Our target is an endo-polygalacturonase from the beetle Diabrotica virgifera virgifera, with this sequence: MVFNGIKCTGSHGLSFSAGSNTNDHAKYATINNITFSNCELKDGAIGIHVKTKRGTGLITNVTYDHITMTGMQKDGIYINQDYGDVGNTTRDFQITNLKVSNVEGSIHGKGARAVHIVCNDKKCANWQWSNIDISGGAKDYCNFHPTGFDC

We start from this minibinder of 66 residues: DRPFSIRIGNPLIVQISPNDTVRMDLETEDGPLTEEERKEKFRKALKKKGYSEKEIKELVEDVDFN

The two are predicted to dock like this:
């Protein structure tokens, strides 16, 4: 799937979500080969949002490239393995080969973070990020560190 | 395999299987739909595609509507 030249105002930015509200699913989710390129986001909540809930799966070969975000009211980039629930029950998805490059803009919400990463370091691998320049907000939070980005 | 969802601002795209997707707008002229309204819109779309009530119940539990 390729999403090129998307322009969004308000609401949410570019996100995807996998997993379930229950623990009783034996099913495995695979998300492979998604590209978001040349996108412009204005006055939304979160610019780039990757979300996992309960269950297991593989998120791999996802690319965000040339993304502009301005006036975001929450986080700029939020990779969250704890979406919808608290604690460690949602951190079982593998997230590999996540490329993020040429992302610029601004955020302004109280407590918002330009980059916010909540990812199990045993499940997250080979993230190559470059040229990330998002101004505003509080200090970044990263419990997993991409290559090419200091947080 | 398990469904997943992609959001591009307003529309939500639910990939149910390799060859079956549902696209639905989450905001209307009257504002954003509630989570229950989103679920009901999804149920109606699945009924139109011929899914059974049991399949619909399982799919609604597996999808993130936010």
């Amino acid at each position: 799937m390729v999403f090129n030249g998307i322009k969004c105002t308000g609401s949410h930015g570019l996100s995807f979500s996998a997993g379930s509200n229950t623990n009783d699913h034996a099913k495995y989710a695979t998300i492979n080969n998604i590209t978001f390129s040349n996108c412009e986001l204005k006055d939304g909540a979160i610019g780039i949002h990757v979300k996992t809930k309960r269950g297991t799966g593989l998120i791999t070969n996802v690319t965000y490239d040339h993304i502009t975000m301005t006036g975001m009211q929450k986080d700029g980039i939020y990779i969250n393995q704890d979406y919808g629930d608290v604690g460690n029950t949602t951190r079982d998805f593998q997230i590999t080969n996540l490329k993020v490059s040429n992302v610029e803009g601004s955020i302004h919400g109280k407590g918002a973070r330009a980059v916010h990463i909540v990812c199990n370091d045993k499940k997250c691998a080979n993230w190559q990020w470059s040229n990330i320049d998002i101004s505003g907000g509080a200090k970044d939070y990263c419990n997993f560190h991409p290559t090419g980005f200091d947080c | 395999d398990r469904p997943f969802s992609i959001r591009i601002g307003n529309p939500l795209i639910v990939q149910i299987s390799p060859n079956d997707t549902v696209r639905m707008d989450l905001e209307t002229e009257d504002g954003p739909l509630t989570e229950e309204e989103r679920k009901e819109k999804f149920r109606k779309a699945l009924k139109k595609k011929g899914y059974s009530e049991k399949e619909i119940k399982e799919l609604v539990e597996d999808v993130d509507f936010n």

The site is a set of target strands and their flanking loops. The binder's first strand pairs with the target backbone at Gly13, Ser15 and Ser17. Hydrophobic target residues, including Met1, Phe3, Phe16, Ile31 and Phe36, lie alongside, while Ser11, His12, Ser20, Lys27 and Lys51 offer polar partners. Every structure and every change in binding here is computed, and none is measured. Each variant mutates the best binder so far, which we call the template, and is ranked against it by predicted binding.

We begin with phenylalanine 4 to tyrosine, and it ranks higher. On the binder's first strand, Phe4 rests against the target's Ala18 and Ile31. Tyrosine keeps both and also reaches the target's Met1, so the benefit may come from covering more of this hydrophobic patch. This becomes the template.

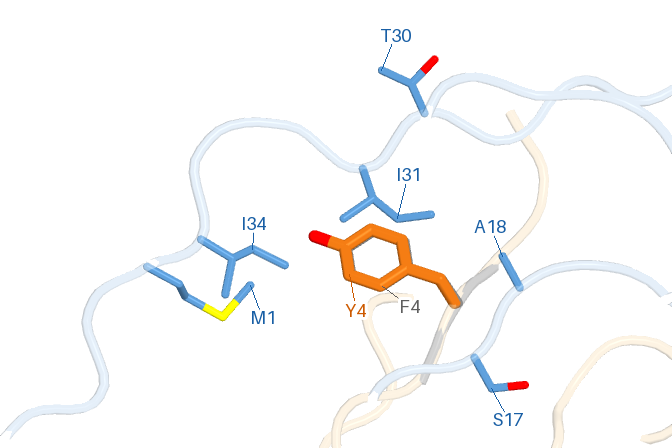
Phenylalanine 4 to tyrosine near the target's Met1, Ala18 and Ile31, with the old side chain gray, the new one orange and target residues blue. In every panel, a dashed line is a polar contact in that particular model; the discussion ignores those that don't recur across predictions.

Arginine 2 to alanine ranks higher than that template. In the binder's opening loop, arginine touches the target's Ser20, Lys27 and Ala29 and makes a backbone hydrogen bond with Tyr28. Alanine gives up only Ser20. A long, positive side chain is plausibly a burden beside a lysine, and we carry Ala2 forward.

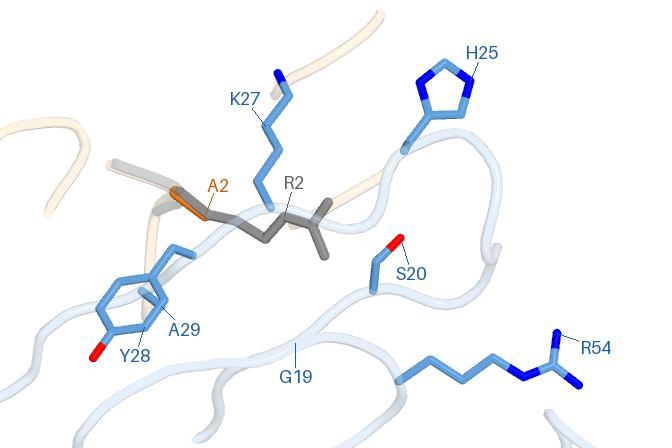
Arginine 2 to alanine, with the target's Ser20, Lys27, Tyr28 and Ala29.

With glutamate 27 to methionine, the design ranks far lower. The binder's Glu27 sits in a loop and hydrogen-bonds to the target's Ser11. Methionine is a poor partner for a hydroxyl, which may be why the variant cannot be placed reliably on the target.

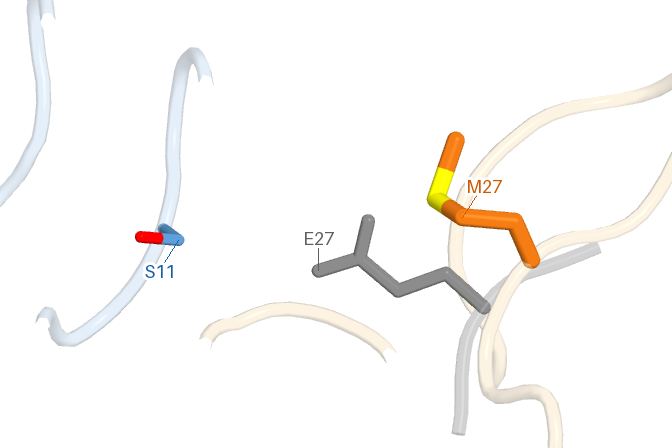
Glutamate 27 to methionine beside the target's Ser11.

Valine 63 to threonine leaves the rank about the same. Neither side chain in this binder loop holds a lasting contact with the target. Elsewhere, the binder's Tyr4 loses touch with the target's Ala18, at little apparent cost. The template keeps valine.

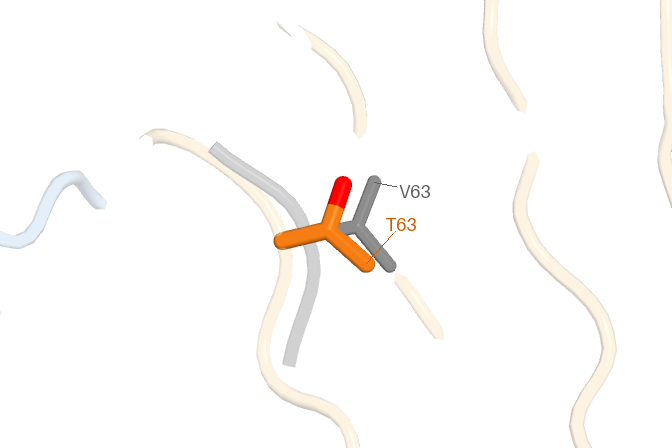
Valine 63 to threonine, with no target residue near enough to draw.

Now take tyrosine 4 to methionine, which ranks far lower. The ring lies against the target's Met1, Ala18 and Ile31, and with methionine the position of the whole binder becomes uncertain. Being hydrophobic does not seem to be enough here.

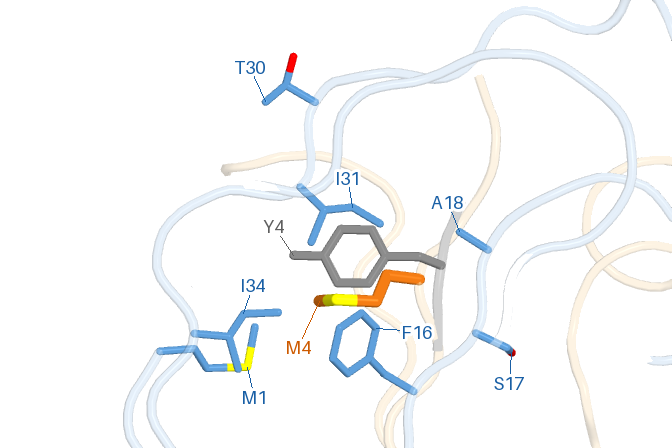
Tyrosine 4 to methionine among the target's Met1, Ala18 and Ile31.

Tyrosine 4 to asparagine ranks far lower too, again without a dependable model of the complex. A short amide offers little to that nonpolar patch. Together, these variants suggest that the position needs a broad, flat ring.

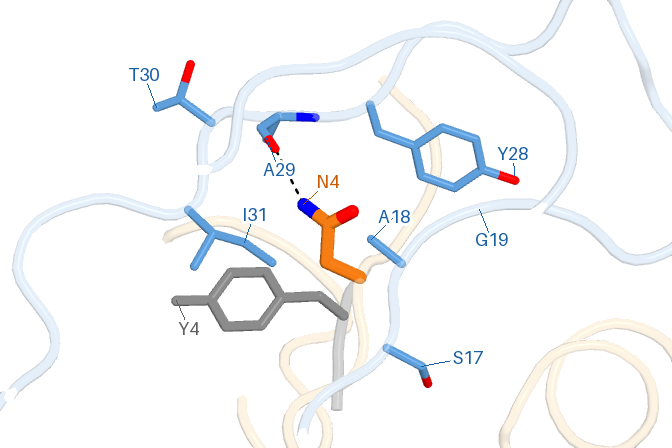
Tyrosine 4 to asparagine near the target's Ala18, Ala29 and Ile31.

In the binder's second helix, aspartate 62 to leucine ranks far lower. Aspartate hydrogen-bonds to the target's Ser20, which a leucine side chain cannot do, and no trustworthy arrangement emerges. This spot probably wants a polar group.

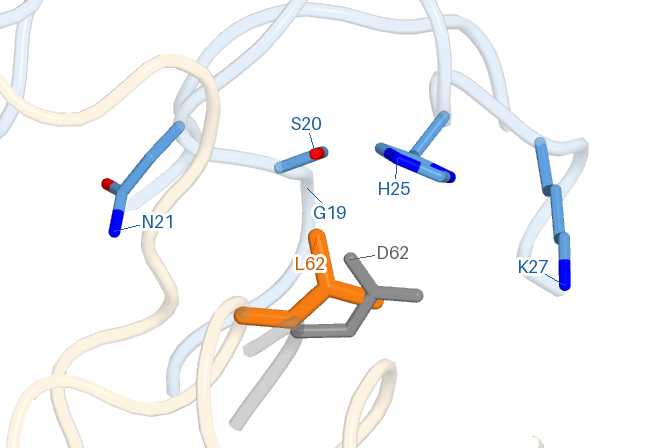
Aspartate 62 to leucine, laid onto the earlier design's pose, near the target's Ser20, His25 and Lys27.

Combining aspartate 62 to leucine with aspartate 64 to proline gives a variant that ranks far lower. The binder's Asp64, in its closing loop, touches and hydrogen-bonds to the target's Ser17 and forms a salt bridge with Lys51. Proline can supply neither bond, and the binding mode is again unresolved. Since the leucine alone is so damaging, we cannot tell what proline adds.

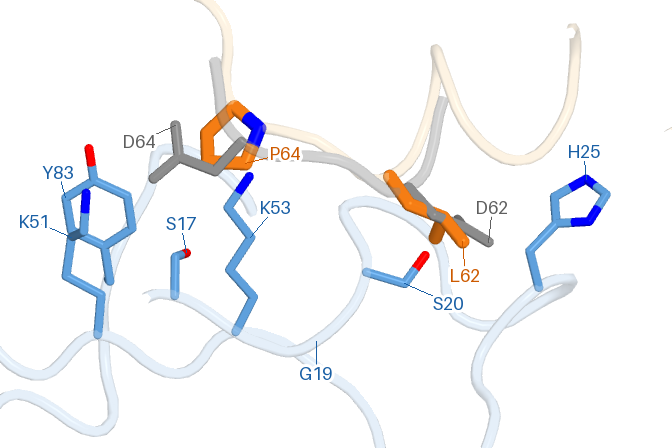
Aspartate 62 to leucine and aspartate 64 to proline, laid onto the earlier design's pose, with the target's Ser17, Ser20 and Lys51.

Back on the first strand, isoleucine 8 to alanine ranks about level with the template. Alanine still meets the target's Phe3, Ile6 and Phe36 but no longer reaches Leu14. The binder's own Ile6 picks up the target's Ile34, perhaps compensating, while its Tyr4, Arg7 and Glu27 lose their links to the target's Met1, His12 and Ser11 respectively (for Arg7, just the hydrogen bond). We stay with isoleucine.

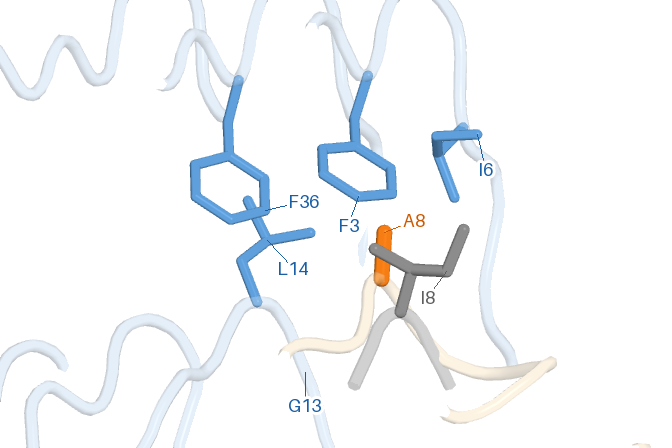
Isoleucine 8 to alanine among the target's Phe3, Ile6, Leu14 and Phe36.

The pair tyrosine 4 to leucine and glutamate 27 to leucine ranks far lower. It removes both the ring on the target's hydrophobic patch and the partner for its Ser11, and the complex has no convincing geometry. Either mutation could be responsible.

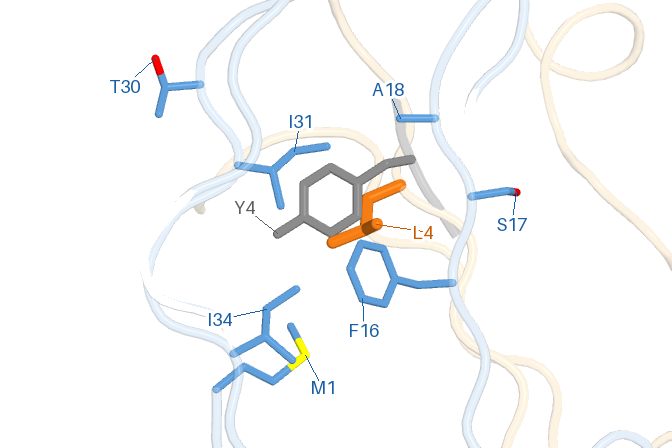
Tyrosine 4 to leucine beside the target's Met1, Ala18 and Ile31.

Aspartate 64 to glutamine, on its own, ranks far lower, and the binder finds no secure placement. Glutamine could still hydrogen-bond to the target's Ser17, but it is longer and has no charge to pair with Lys51. That points to the short, acidic side chain as the useful feature.

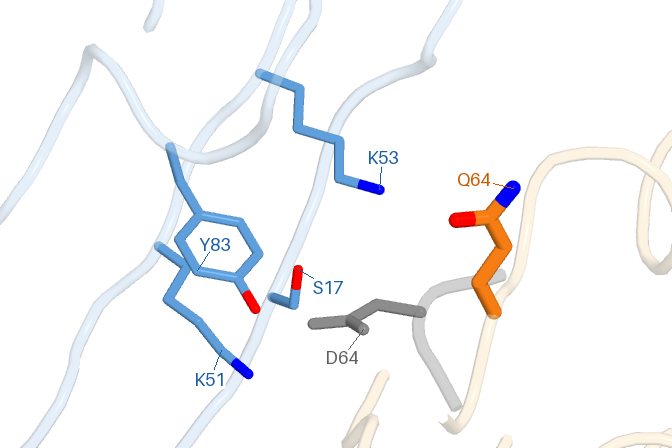
Aspartate 64 to glutamine, laid onto the earlier design's pose, with the target's Ser17, Lys51 and Tyr83.

When we change arginine 7 to threonine, the variant ranks far lower. From the binder's first strand, arginine hydrogen-bonds to the target's Ser11 and His12, leans on that histidine, and pairs with Ser15 through the backbone. Threonine is presumably too short to reach the loop, and the modelled complex becomes unreliable.

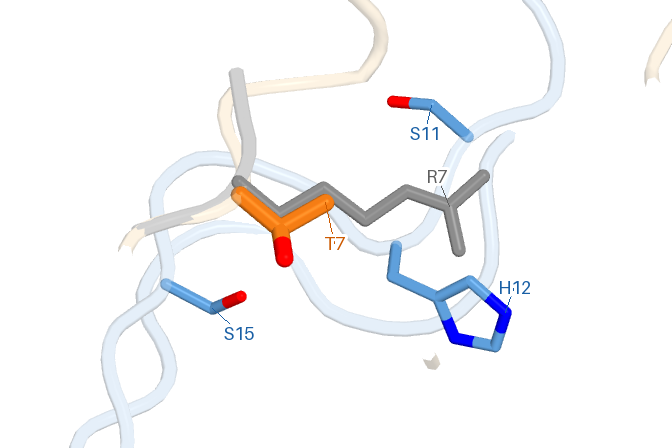
Arginine 7 to threonine, with the target's Ser11, His12 and Ser15.

On the binder's second strand, proline 11 to glutamine together with glutamine 15 to isoleucine ranks higher. Position 11 makes no persistent target contact either way. Gln15 only grazes the target's Met1, whereas isoleucine settles against it. The binder's Gly9 also gains a backbone hydrogen bond to the target's Ser11, and its Asp62 a salt bridge with Lys27. Better hydrophobic packing is a reasonable explanation, though neither mutation is tested alone. Both enter the template.

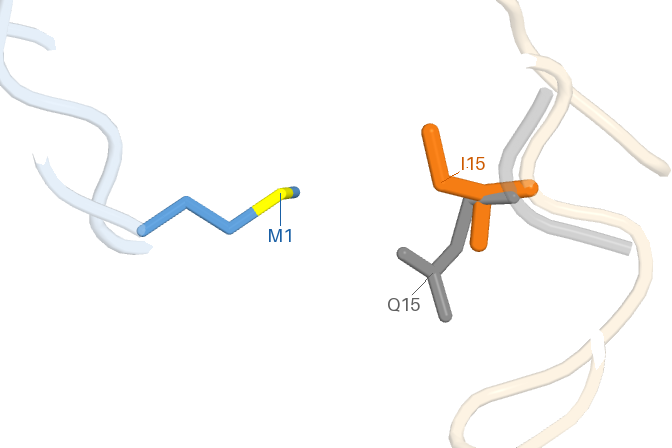
Glutamine 15 to isoleucine next to the target's Met1.

Alanine 2 to leucine ranks lower than this new template. Leucine touches the target's Tyr28 and Ala29, but the contact with Lys27 and the backbone bond to Tyr28 are gone. The binder's Arg7 also loses its hydrogen bond to the target's His12. As with arginine, extra bulk at position 2 seems unhelpful.

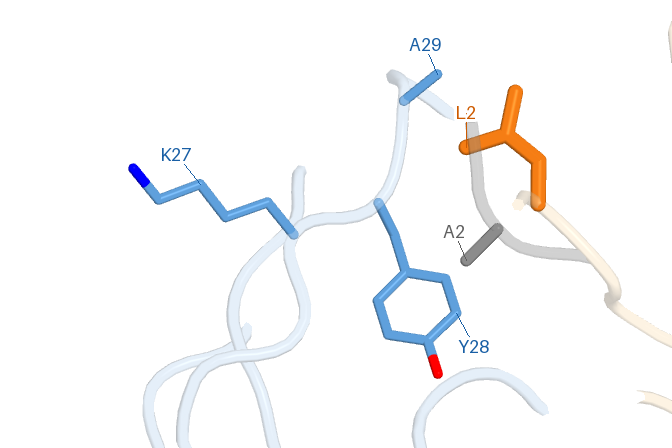
Alanine 2 to leucine near the target's Lys27, Tyr28 and Ala29.

Alanine 2 to leucine plus isoleucine 6 to methionine also ranks lower. This time leucine keeps the backbone bond to the target's Tyr28 but loses Ala29. On the first strand, methionine retains isoleucine's contacts with the target's Met1, Phe3 and Phe16, while missing Phe36. The leucine already costs something alone, so methionine's effect is unclear.

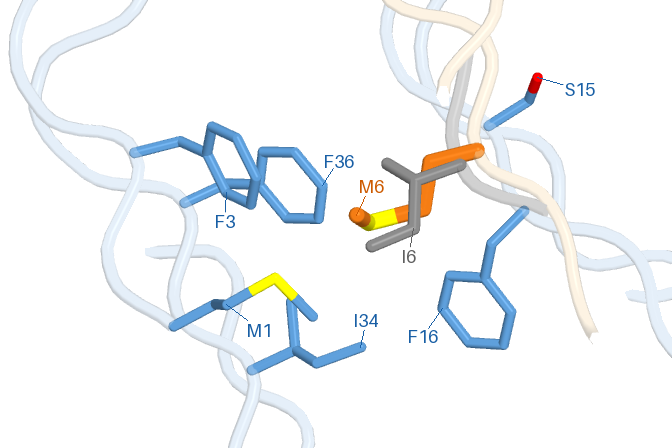
Isoleucine 6 to methionine among the target's Met1, Phe3, Phe16 and Phe36.

Two conservative mutations, arginine 7 to lysine and isoleucine 13 to valine, together rank far lower. Lysine stays against the target's His12 and keeps the backbone pairing, but loses the hydrogen bonds to Ser11 and His12 and brings its positive charge near Lys51. On the second strand, the shorter valine lets go of the target's Phe3. Both changes look costly, and we cannot divide the blame.

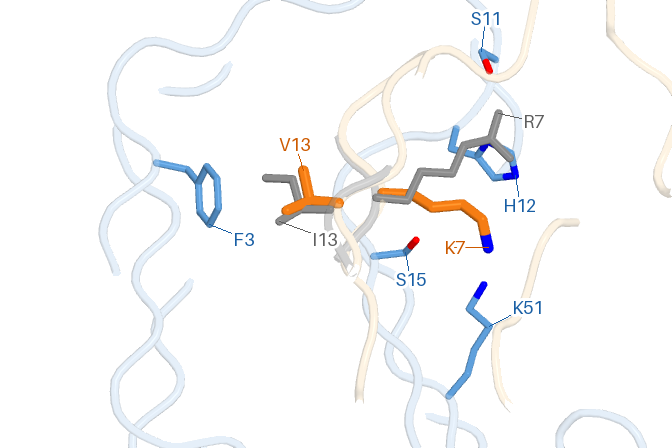
Arginine 7 to lysine and isoleucine 13 to valine, with the target's Phe3, Ser11, His12 and Lys51.

Glutamate 27 to glutamine ranks far lower. Despite its similar shape, glutamine does not sustain the hydrogen bond to the target's Ser11, which the binder's Asn10 now takes up. The binder's Ala2 also loses its backbone bond to the target's Tyr28, and Asp62 its salt bridge with Lys27. Taken with the methionine variant, this suggests that the carboxylate itself matters.

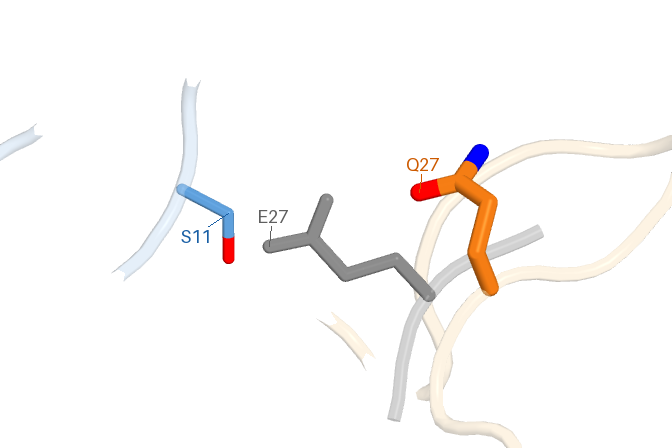
Glutamate 27 to glutamine beside the target's Ser11.

For serine 5 to tyrosine, the design ranks far lower. Tyrosine keeps the first strand's backbone bond with the target's Ser17, and adds packing and another hydrogen bond there, so the local contacts do not explain the drop. Farther away, the binder's Ala2 loses its backbone bond to the target's Tyr28, and Glu27 its bond to Ser11. The large ring may shift how the binder sits.

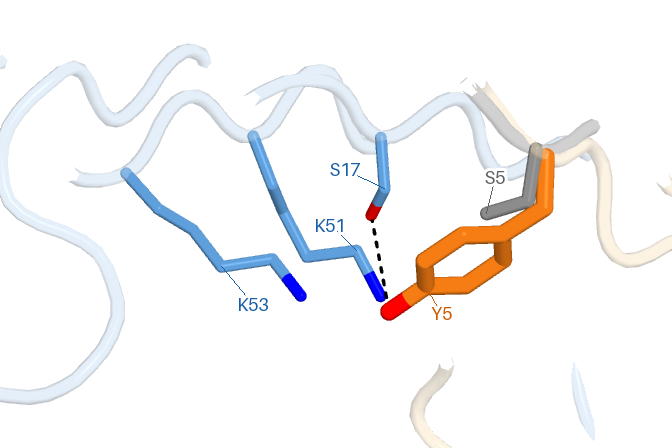
Serine 5 to tyrosine near the target's Ser17, Lys51 and Lys53.

Alanine 2 to leucine with isoleucine 8 to valine ranks far lower. Leucine holds only a contact with the target's Tyr28, without the backbone bond. Valine keeps the target's Phe3 and gains Ile6, but loses Leu14 and Phe36. The drop exceeds that for leucine alone, yet alanine at position 8 is tolerated in an earlier template, so a smaller side chain is not a sufficient explanation.

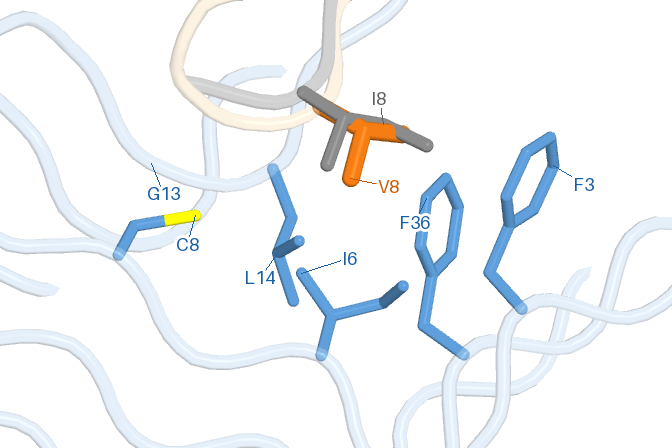
Isoleucine 8 to valine among the target's Phe3, Ile6, Leu14 and Phe36.

The best design overall carries Ala2, Tyr4, Gln11 and Ile15. It ranks far higher than the start in predicted binding, and its interface is modelled with confidence. Here is its sequence: DAPYSIRIGNQLIVIISPNDTVRMDLETEDGPLTEEERKEKFRKALKKKGYSEKEIKELVEDVDFN

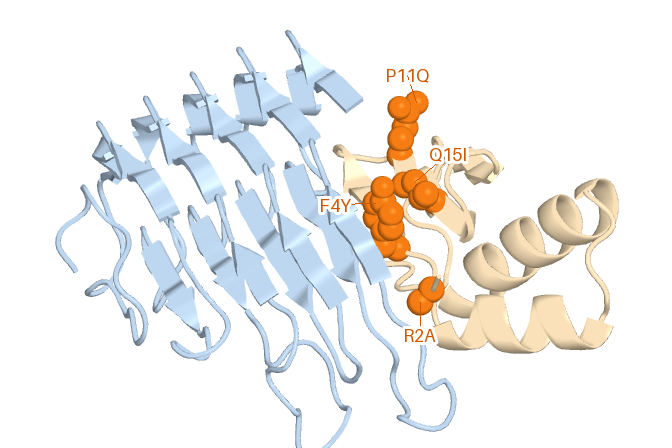
The whole final complex, with the target pale blue, the binder pale orange and side chains that differ from the start as orange spheres.

So what does this target want? The predictions favor a binder strand paired with the target's Gly13, Ser15 and Ser17, carrying an aromatic ring at position 4, preferably tyrosine, against the target's Met1, Ala18 and Ile31. The binder's isoleucines at 6, 8, 13 and 15 complete the hydrophobic face around the target's Met1 and Phe3. Position 8 tolerates alanine, and the evidence for the others comes only from paired mutations.

Around that face, the predictions favor specific charged side chains on the binder: Arg7 for the target's Ser11 and His12, Glu27 for Ser11, Asp62 for Ser20 and Lys27, and Asp64 for Ser17 and Lys51. Binder positions 2 and 5 do best small, as alanine and serine. The changes to avoid are adding bulk at those two positions, giving up the ring at 4, and neutralizing the charged residues, even with an amide of similar shape.